Target, a thioesterase domain-containing protein from Rhodobacterales: MENYFCKVYYEDTDAGGIVYYANYLKYIERARTETLGTVGLFQNKIKDQLNIIFVVRSIFAEYMKPAKLDDILEVTTNFIKLGMVSIVVEQEIFLKKTKIFGAKVKLGIIDLNGKPKKLPSTLRLKLEKLSKKSIKI

Starting design, a 66-residue minibinder: GSSLSRAAIEIEVRFKFRDGGDPAEFAIVVDRNGKPRLASASSKARSERAVREAFRLAREVARVLR

Structure prediction before any mutation:
């Protein structure tokens, strides 16, 4: 399964031609959504069928180099920790072979009332496939 | 009727910017109502832009919670 690729468009950039800091968070969100889809996990169905939503509890983001109009960005997504009620995802953005952005995202697993909910074994098994895909040999 | 919002949660956002020499780092907490506040800053950068961008990022996180 391939990483998420996106192109930088005019709408993503400021007057100086570089990507707004906020848009990097959108790129990684889209990448997380696509990655979940590769193992059959769709957040609307998880909500409707299991009464579970994933919410961002914290983000650490590091901005290293700017991206510019027409750049092709590669986003990597690695589910590095599957806790009882939380998930930690490490994401990086590359321009060619240079890392330009890194993030560590902690997701909470909650019900629709905001109460922590234990990650069901059926979801855990599917999510483990994403961890193994990203683990170095 | 009342607004149906997602479960209100507090979110911690930390940003590290590597411009202007020394890295600038900001921790921002977005409260249950989506309001951001600066929790800490460890920057000597000329970073009014960086602070504005950090708050802009935190507000965007609050909006995307939908």
């Amino acid at each position: 399964m391939e990483n998420y690729f996106c192109k930088v468009y005019y709408e993503d950039t400021d007057a100086g031609g570089i990507v707004y800091y906020a848009n990097y968070l959108k790129y990684i969100e889209r990448a997380r959504t696509e990655t979940l889809g590769t193992v059959g996990l769709f957040q609307n169905k998880i909500k409707d069928q299991l009464n579970i939503i994933f919410v961002v509890r914290s983000i650490f983001a590091e901005y290293m180099k700017p991206a510019k109009l027409d750049d092709i960005l590669e986003v990597t997504t690695n589910f590095i920790k599957l806790g009882m009620v939380s998930i930690v995802v490490e994401q990086e953005i590359f321009l060619k072979k240079t890392k330009i952005f890194g993030a560590k995202v902690k997701l909470g697993i909650i019900d629709l009332n905001g109460k922590p909910k234990k990650l069901p074994s059926t979801l855990r098994l599917k999510l483990e496939k994403l961890s193994k895909k990203s683990i170095k040999i | 009727g009342s607004s149906l919002s997602r479960a209100a949660i507090e979110i911690e956002v930390r940003f590290k910017f590597r411009d202007g020499g020394d890295p600038a780092e900001f921790a921002i907490v977005v409260d249950r109502n989506g309001k951001p506040r600066l929790a800490s800053a460890s920057s000597k950068a000329r970073s009014e832009r960086a602070v504005r961008e950090a708050f802009r990022l935190a507000r965007e996180v609050a909006r995307v919670l939908r």

The site combined an exposed target strand, including R57 to Y63, with a neighboring helical patch around Y21 and A22. The binder's first strand paired with the target strand through backbone hydrogen bonds, while its helix lay against the patch. All structures and binding outcomes described here were computed predictions, not experimental measurements.

## Trial 1: L57->K

L57, on the binder's helix, packed against target Y21, A22 and Y63. The calculation strongly disfavored lysine there. No reliable pose emerged, probably because a charged group is costly to bury among aromatic rings and a methyl group.

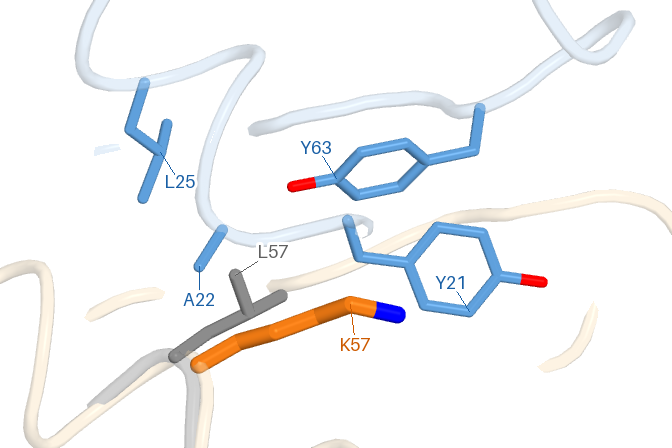
L57->K overlaid on the earlier pose near target Y21, A22, L25 and Y63, with the old side chain gray, the new one orange and target residues blue. In every panel, a dashed line is a polar contact in that particular model; some don't hold up in repeat predictions, and the text doesn't count them.

## Trial 2: R56->Y

The binder's helical R56 rested on target Y20. With tyrosine, the design ranked lower and could not be placed confidently. A rigid ring may have suited this spot less than a flexible, charged chain.

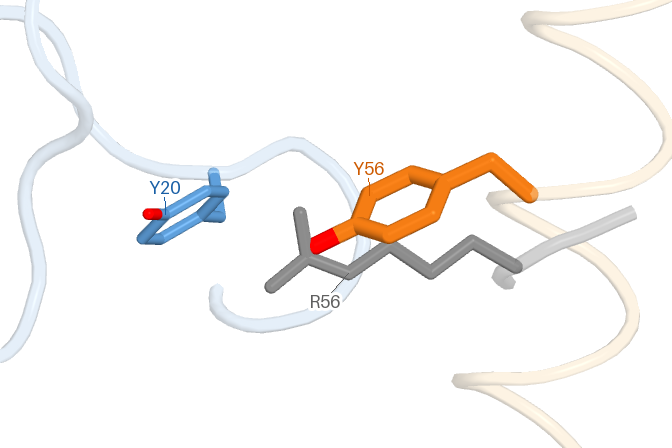
R56->Y beside target Y20.

## Trial 3: E12->A + R56->V

Binder E12 made backbone hydrogen bonds to target R57 and I59, and R56 touched target Y20. The pair was predicted to weaken binding. V56 made no lasting contact, while A12 bonded to target I59 and A61 and binder E10 took over its former partners. The strand had apparently slipped two residues out of register.

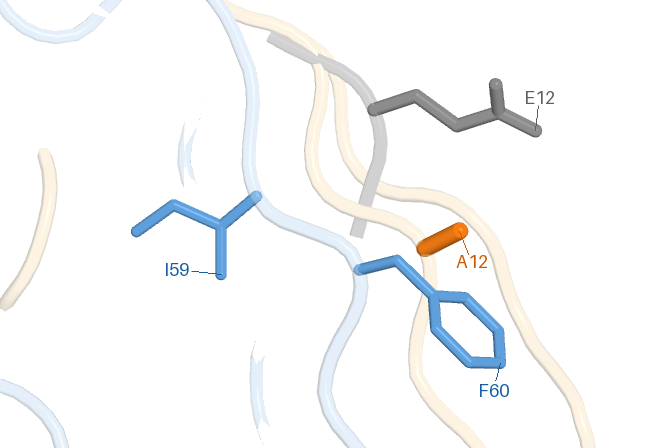
E12->A near target I59 and F60, with the old binder overlaid on the new pose.

## Trial 4: R14->E + F55->L

In the binder, R14 paired with the backbone of target I59 and A61 and lay on F60; helical F55 had no steady target contact. This variant ranked far lower, with no dependable pose. Charge reversal near target E62 or disturbed packing within the binder could have been responsible.

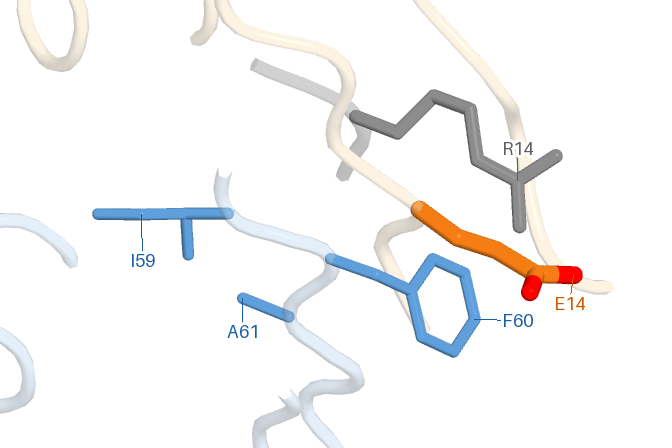
R14->E overlaid on the earlier pose near target I59, F60 and A61.

## Trial 5: F15->Q + E25->I + E60->Y

Binder F15 packed on target A61, E25 on the second strand grazed target F60, and helical E60 met target A22. The modelled interaction became much weaker. Without a trustworthy pose, the loss could not be traced to any one edit.

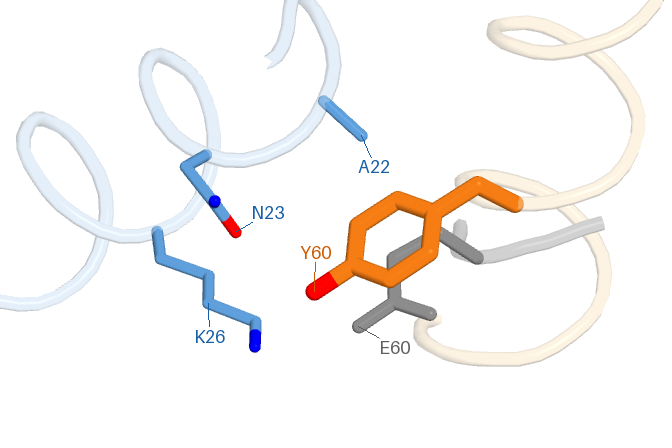
E60->Y near target A22, N23 and K26.

## Trial 6: F15->L

This edit replaced only F15, the binder strand residue resting on target A61. Leucine was strongly favored by the calculation, and the variant became the current lead. L15 only brushed target A61 and Y63, but binder D19 gained a backbone bond to target Y63 and contact with M64, and binder V61 reached target I59. A smaller, still nonpolar side chain probably let its neighbors settle closer.

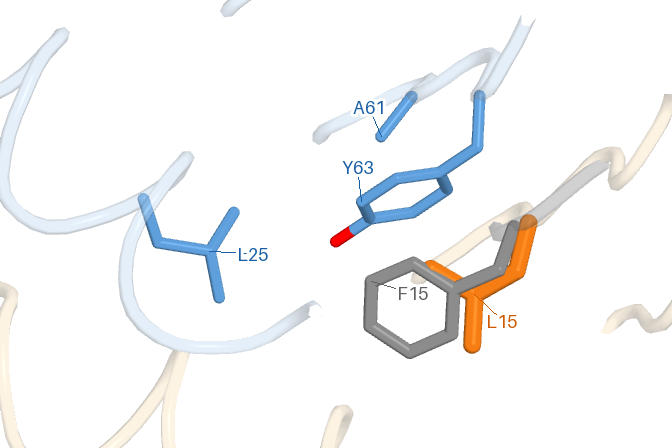
F15->L among target L25, A61 and Y63.

## Trial 7: F17->Y + E60->Q

F17, on the binder's first strand, packed against target Y21 and Y63, and E60 against target A22. The result was expected to be a much weaker binder than the current lead. Y17 additionally reached target M64, K65 and P66, but Q60 scarcely met A22 and the strand slipped again. The extra contacts seemingly did not make up for the altered pairing.

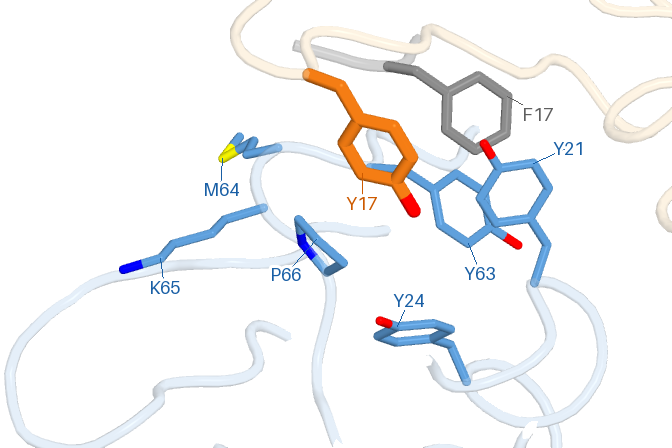
F17->Y near target Y21, Y24 and Y63 to P66, with the old binder overlaid on the new pose.

## Trial 8: E12->M + F17->L + V64->L

Binder E12 paired with target R57 and I59 and touched S58, F17 met target Y21 and Y63, and helical V64 touched target K26. Predicted binding weakened sharply. L64 kept its contact, but M12 moved along to target I59 and A61, L17 lost its hold, and binder D19 lost a hydrogen bond to target Y21. Removing the ring may have loosened that end of the strand.

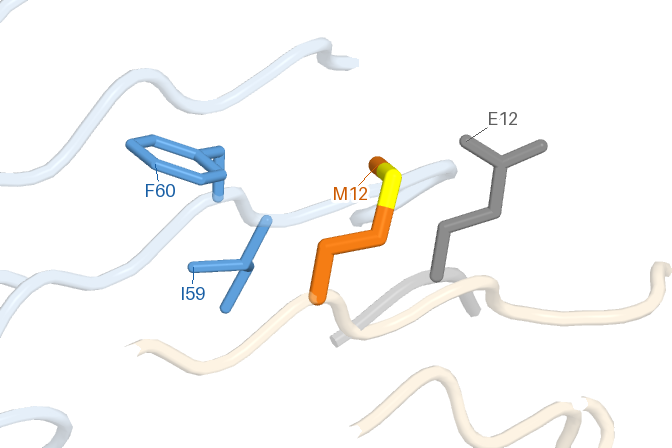
M12, from E12->M, near target I59 and F60, with the old binder overlaid on the new pose.

## Trial 9: L15->W + F17->I + L57->M

Binder L15 lightly touched target A61 and Y63, while F17 and L57 shared target Y21 and Y63, with L57 also on A22. The combination ranked far below the current lead. W15 packed more fully, but I17 lost target Y63, M57 lost A22, and binder D19 again let go of Y21. Bulk at 15 apparently could not offset poorer packing nearby.

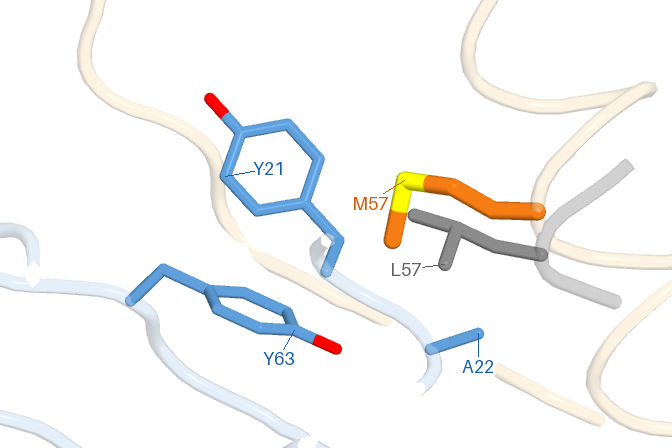
L57->M beside target Y21, A22 and Y63.

## Trial 10: E12->F + D19->H + L57->M

Binder E12 paired with target R57 and I59, and L57 sat in the helical patch. Binder loop residue D19 hydrogen-bonded to target Y21 and Y63 and touched M64 and K65. The calculation heavily disfavored these edits. Although M57 added target L25, H19 made no stable contact and the strand slipped, either of which might explain the loss.

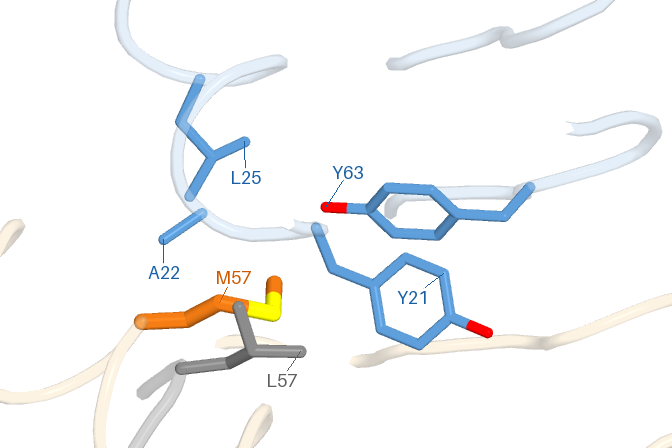
L57->M amid target Y21, A22, L25 and Y63.

## Trial 11: E12->W

Binder E12, paired with target R57 and I59, was changed alone. The design ranked lower. W12 packed on target F60 and bonded to I59 and A61, so one edit sufficed to shift the register. Alanine, methionine and phenylalanine had moved likewise, suggesting that glutamate helped set the alignment, perhaps through attraction to target R57.

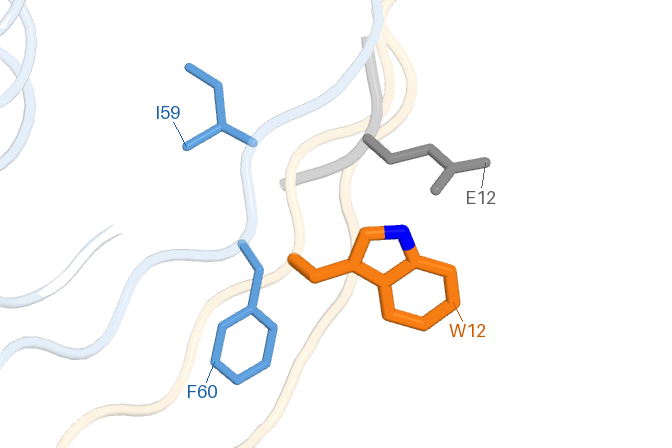
E12->W near target I59 and F60, with the old binder overlaid on the new pose.

## Trial 12: V13->T

V13, on the binder's pairing strand, packed against target I59. Threonine was predicted to weaken binding greatly, and no convincing pose was found. The two residues are similar in shape, so the likely cost was a hydroxyl in a nonpolar contact.

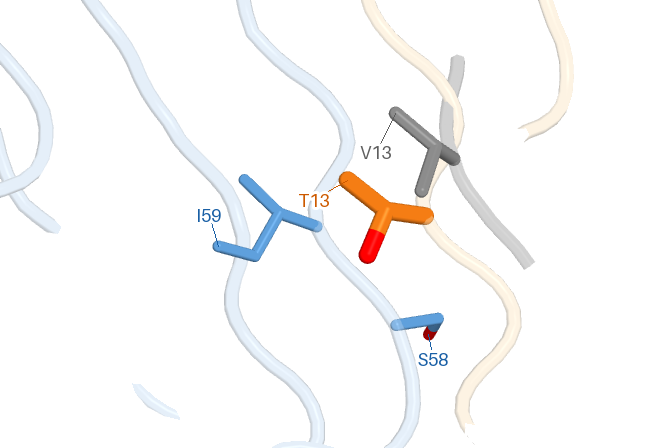
V13->T beside target S58 and I59.

## Trial 13: A7->F + A39->L + V61->I

Neither the binder's loop residue A7 nor A39 on its third strand held the target, while helical V61 touched target I59. The modelled interaction grew stronger, making this the current lead. In a shifted pose, F7 packed on target I53, I110 and L112, I61 met target A22 and L25, and L39 remained out of contact. Added nonpolar burial plausibly helped, though no edit was tested separately.

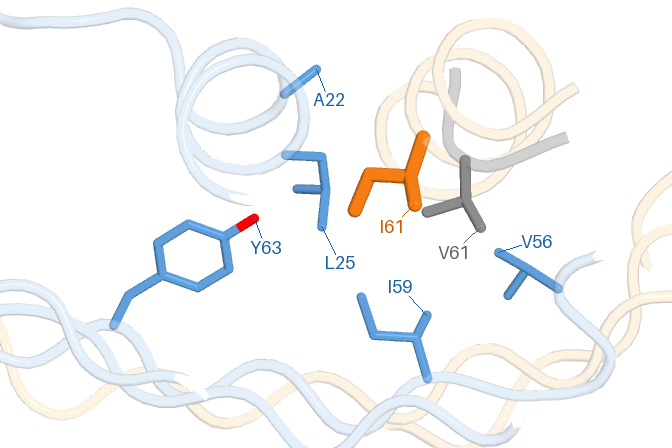
V61->I among target A22, L25, V56, I59 and Y63.

## Trial 14: I9->Y + L57->F

Binder loop residue I9 lay on target V55 and R57, and L57 on target Y21, A22 and Y63. This pair was disfavored by the calculation. Y9 instead reached target I110 and G114, hydrogen-bonding to the latter's backbone, while F57 retained only Y21. The new bond may not have repaid the lost packing.

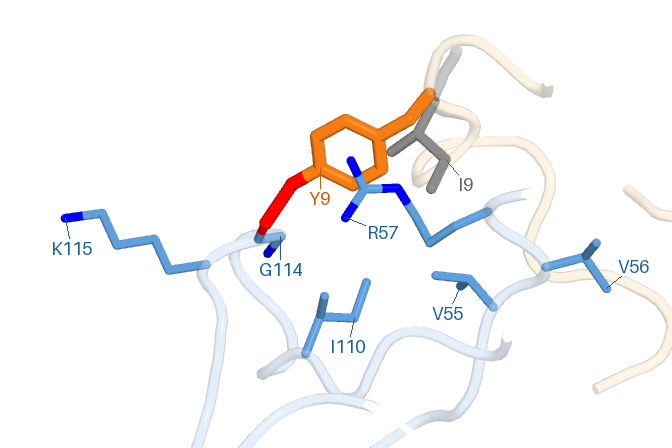
I9->Y near target V55, V56, R57, I110, G114 and K115.

## Trial 15: L15->Q + L57->E + L65->A

Three binder leucines were replaced: L15 beside target A61 and Y63, L57 in the helical patch, and L65 against target V56 and I59. A far weaker binder was expected, and its pose was unresolved. Stripping so much nonpolar surface probably undermined the interface, with the charge at 57 recalling trial 1.

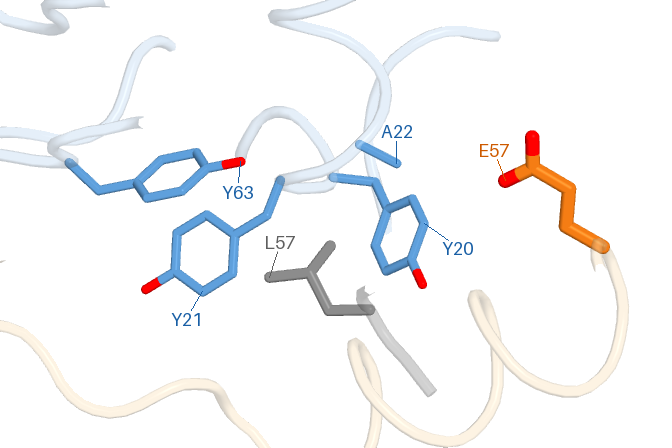
L57->E overlaid on the earlier pose near target Y20, Y21, A22 and Y63.

## Trial 16: V13->I + A24->R

Binder V13 touched target I59, whereas A24 on the second strand had no persistent contact. The variant ranked higher and became the current lead. I13 still packed on I59, and R24 did not engage the target. Isoleucine may have filled the space better, but the contacts did not explain the gain.

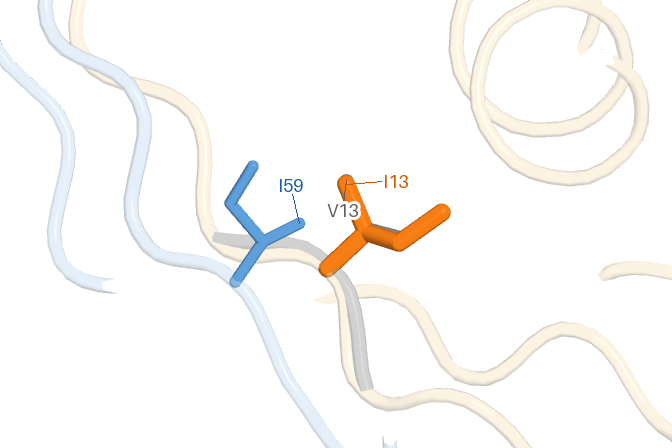
V13->I beside target I59.

## What the predictions favored

The best design carried A7->F + V13->I + F15->L + A24->R + A39->L + V61->I. It ranked far above the start, with a confidently modelled interface.

Final design: GSSLSRFAIEIEIRLKFRDGGDPREFAIVVDRNGKPRLLSASSKARSERAVREAFRLAREIARVLR

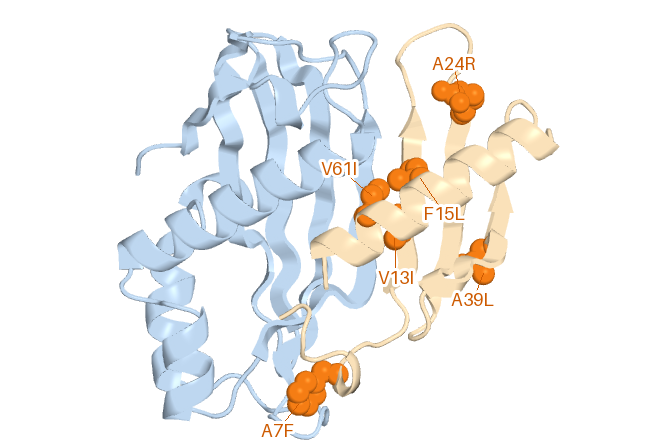
The final complex, with the target pale blue, the binder pale orange and side chains that differ from the start shown as orange spheres.

The predictions favored a binder strand held in register along target R57 to Y63 by the backbones of E12, R14, K16 and R18. Binder K16 and R18 also formed salt bridges with target E62, and D19 hydrogen-bonded to target Y21.

Around that pairing, they favored closely fitted nonpolar side chains on the binder: isoleucine or valine at 13 against target I59, leucine at 15, and phenylalanine at 17 against target Y21 and Y63. Binder L57, I61, V64 and L65 covered the target's helical patch, and F7 reached target I53, I110 and L112. Support for F7, I13 and I61 came only from combined edits.

The calculations argued against a hydroxyl at binder position 13, charge at 57, extra bulk at 15, and replacing E12 or R56. Designs that replaced F17 also ranked lower, though always with other edits. New contacts were generally poor compensation when the strand slipped or existing packing was lost.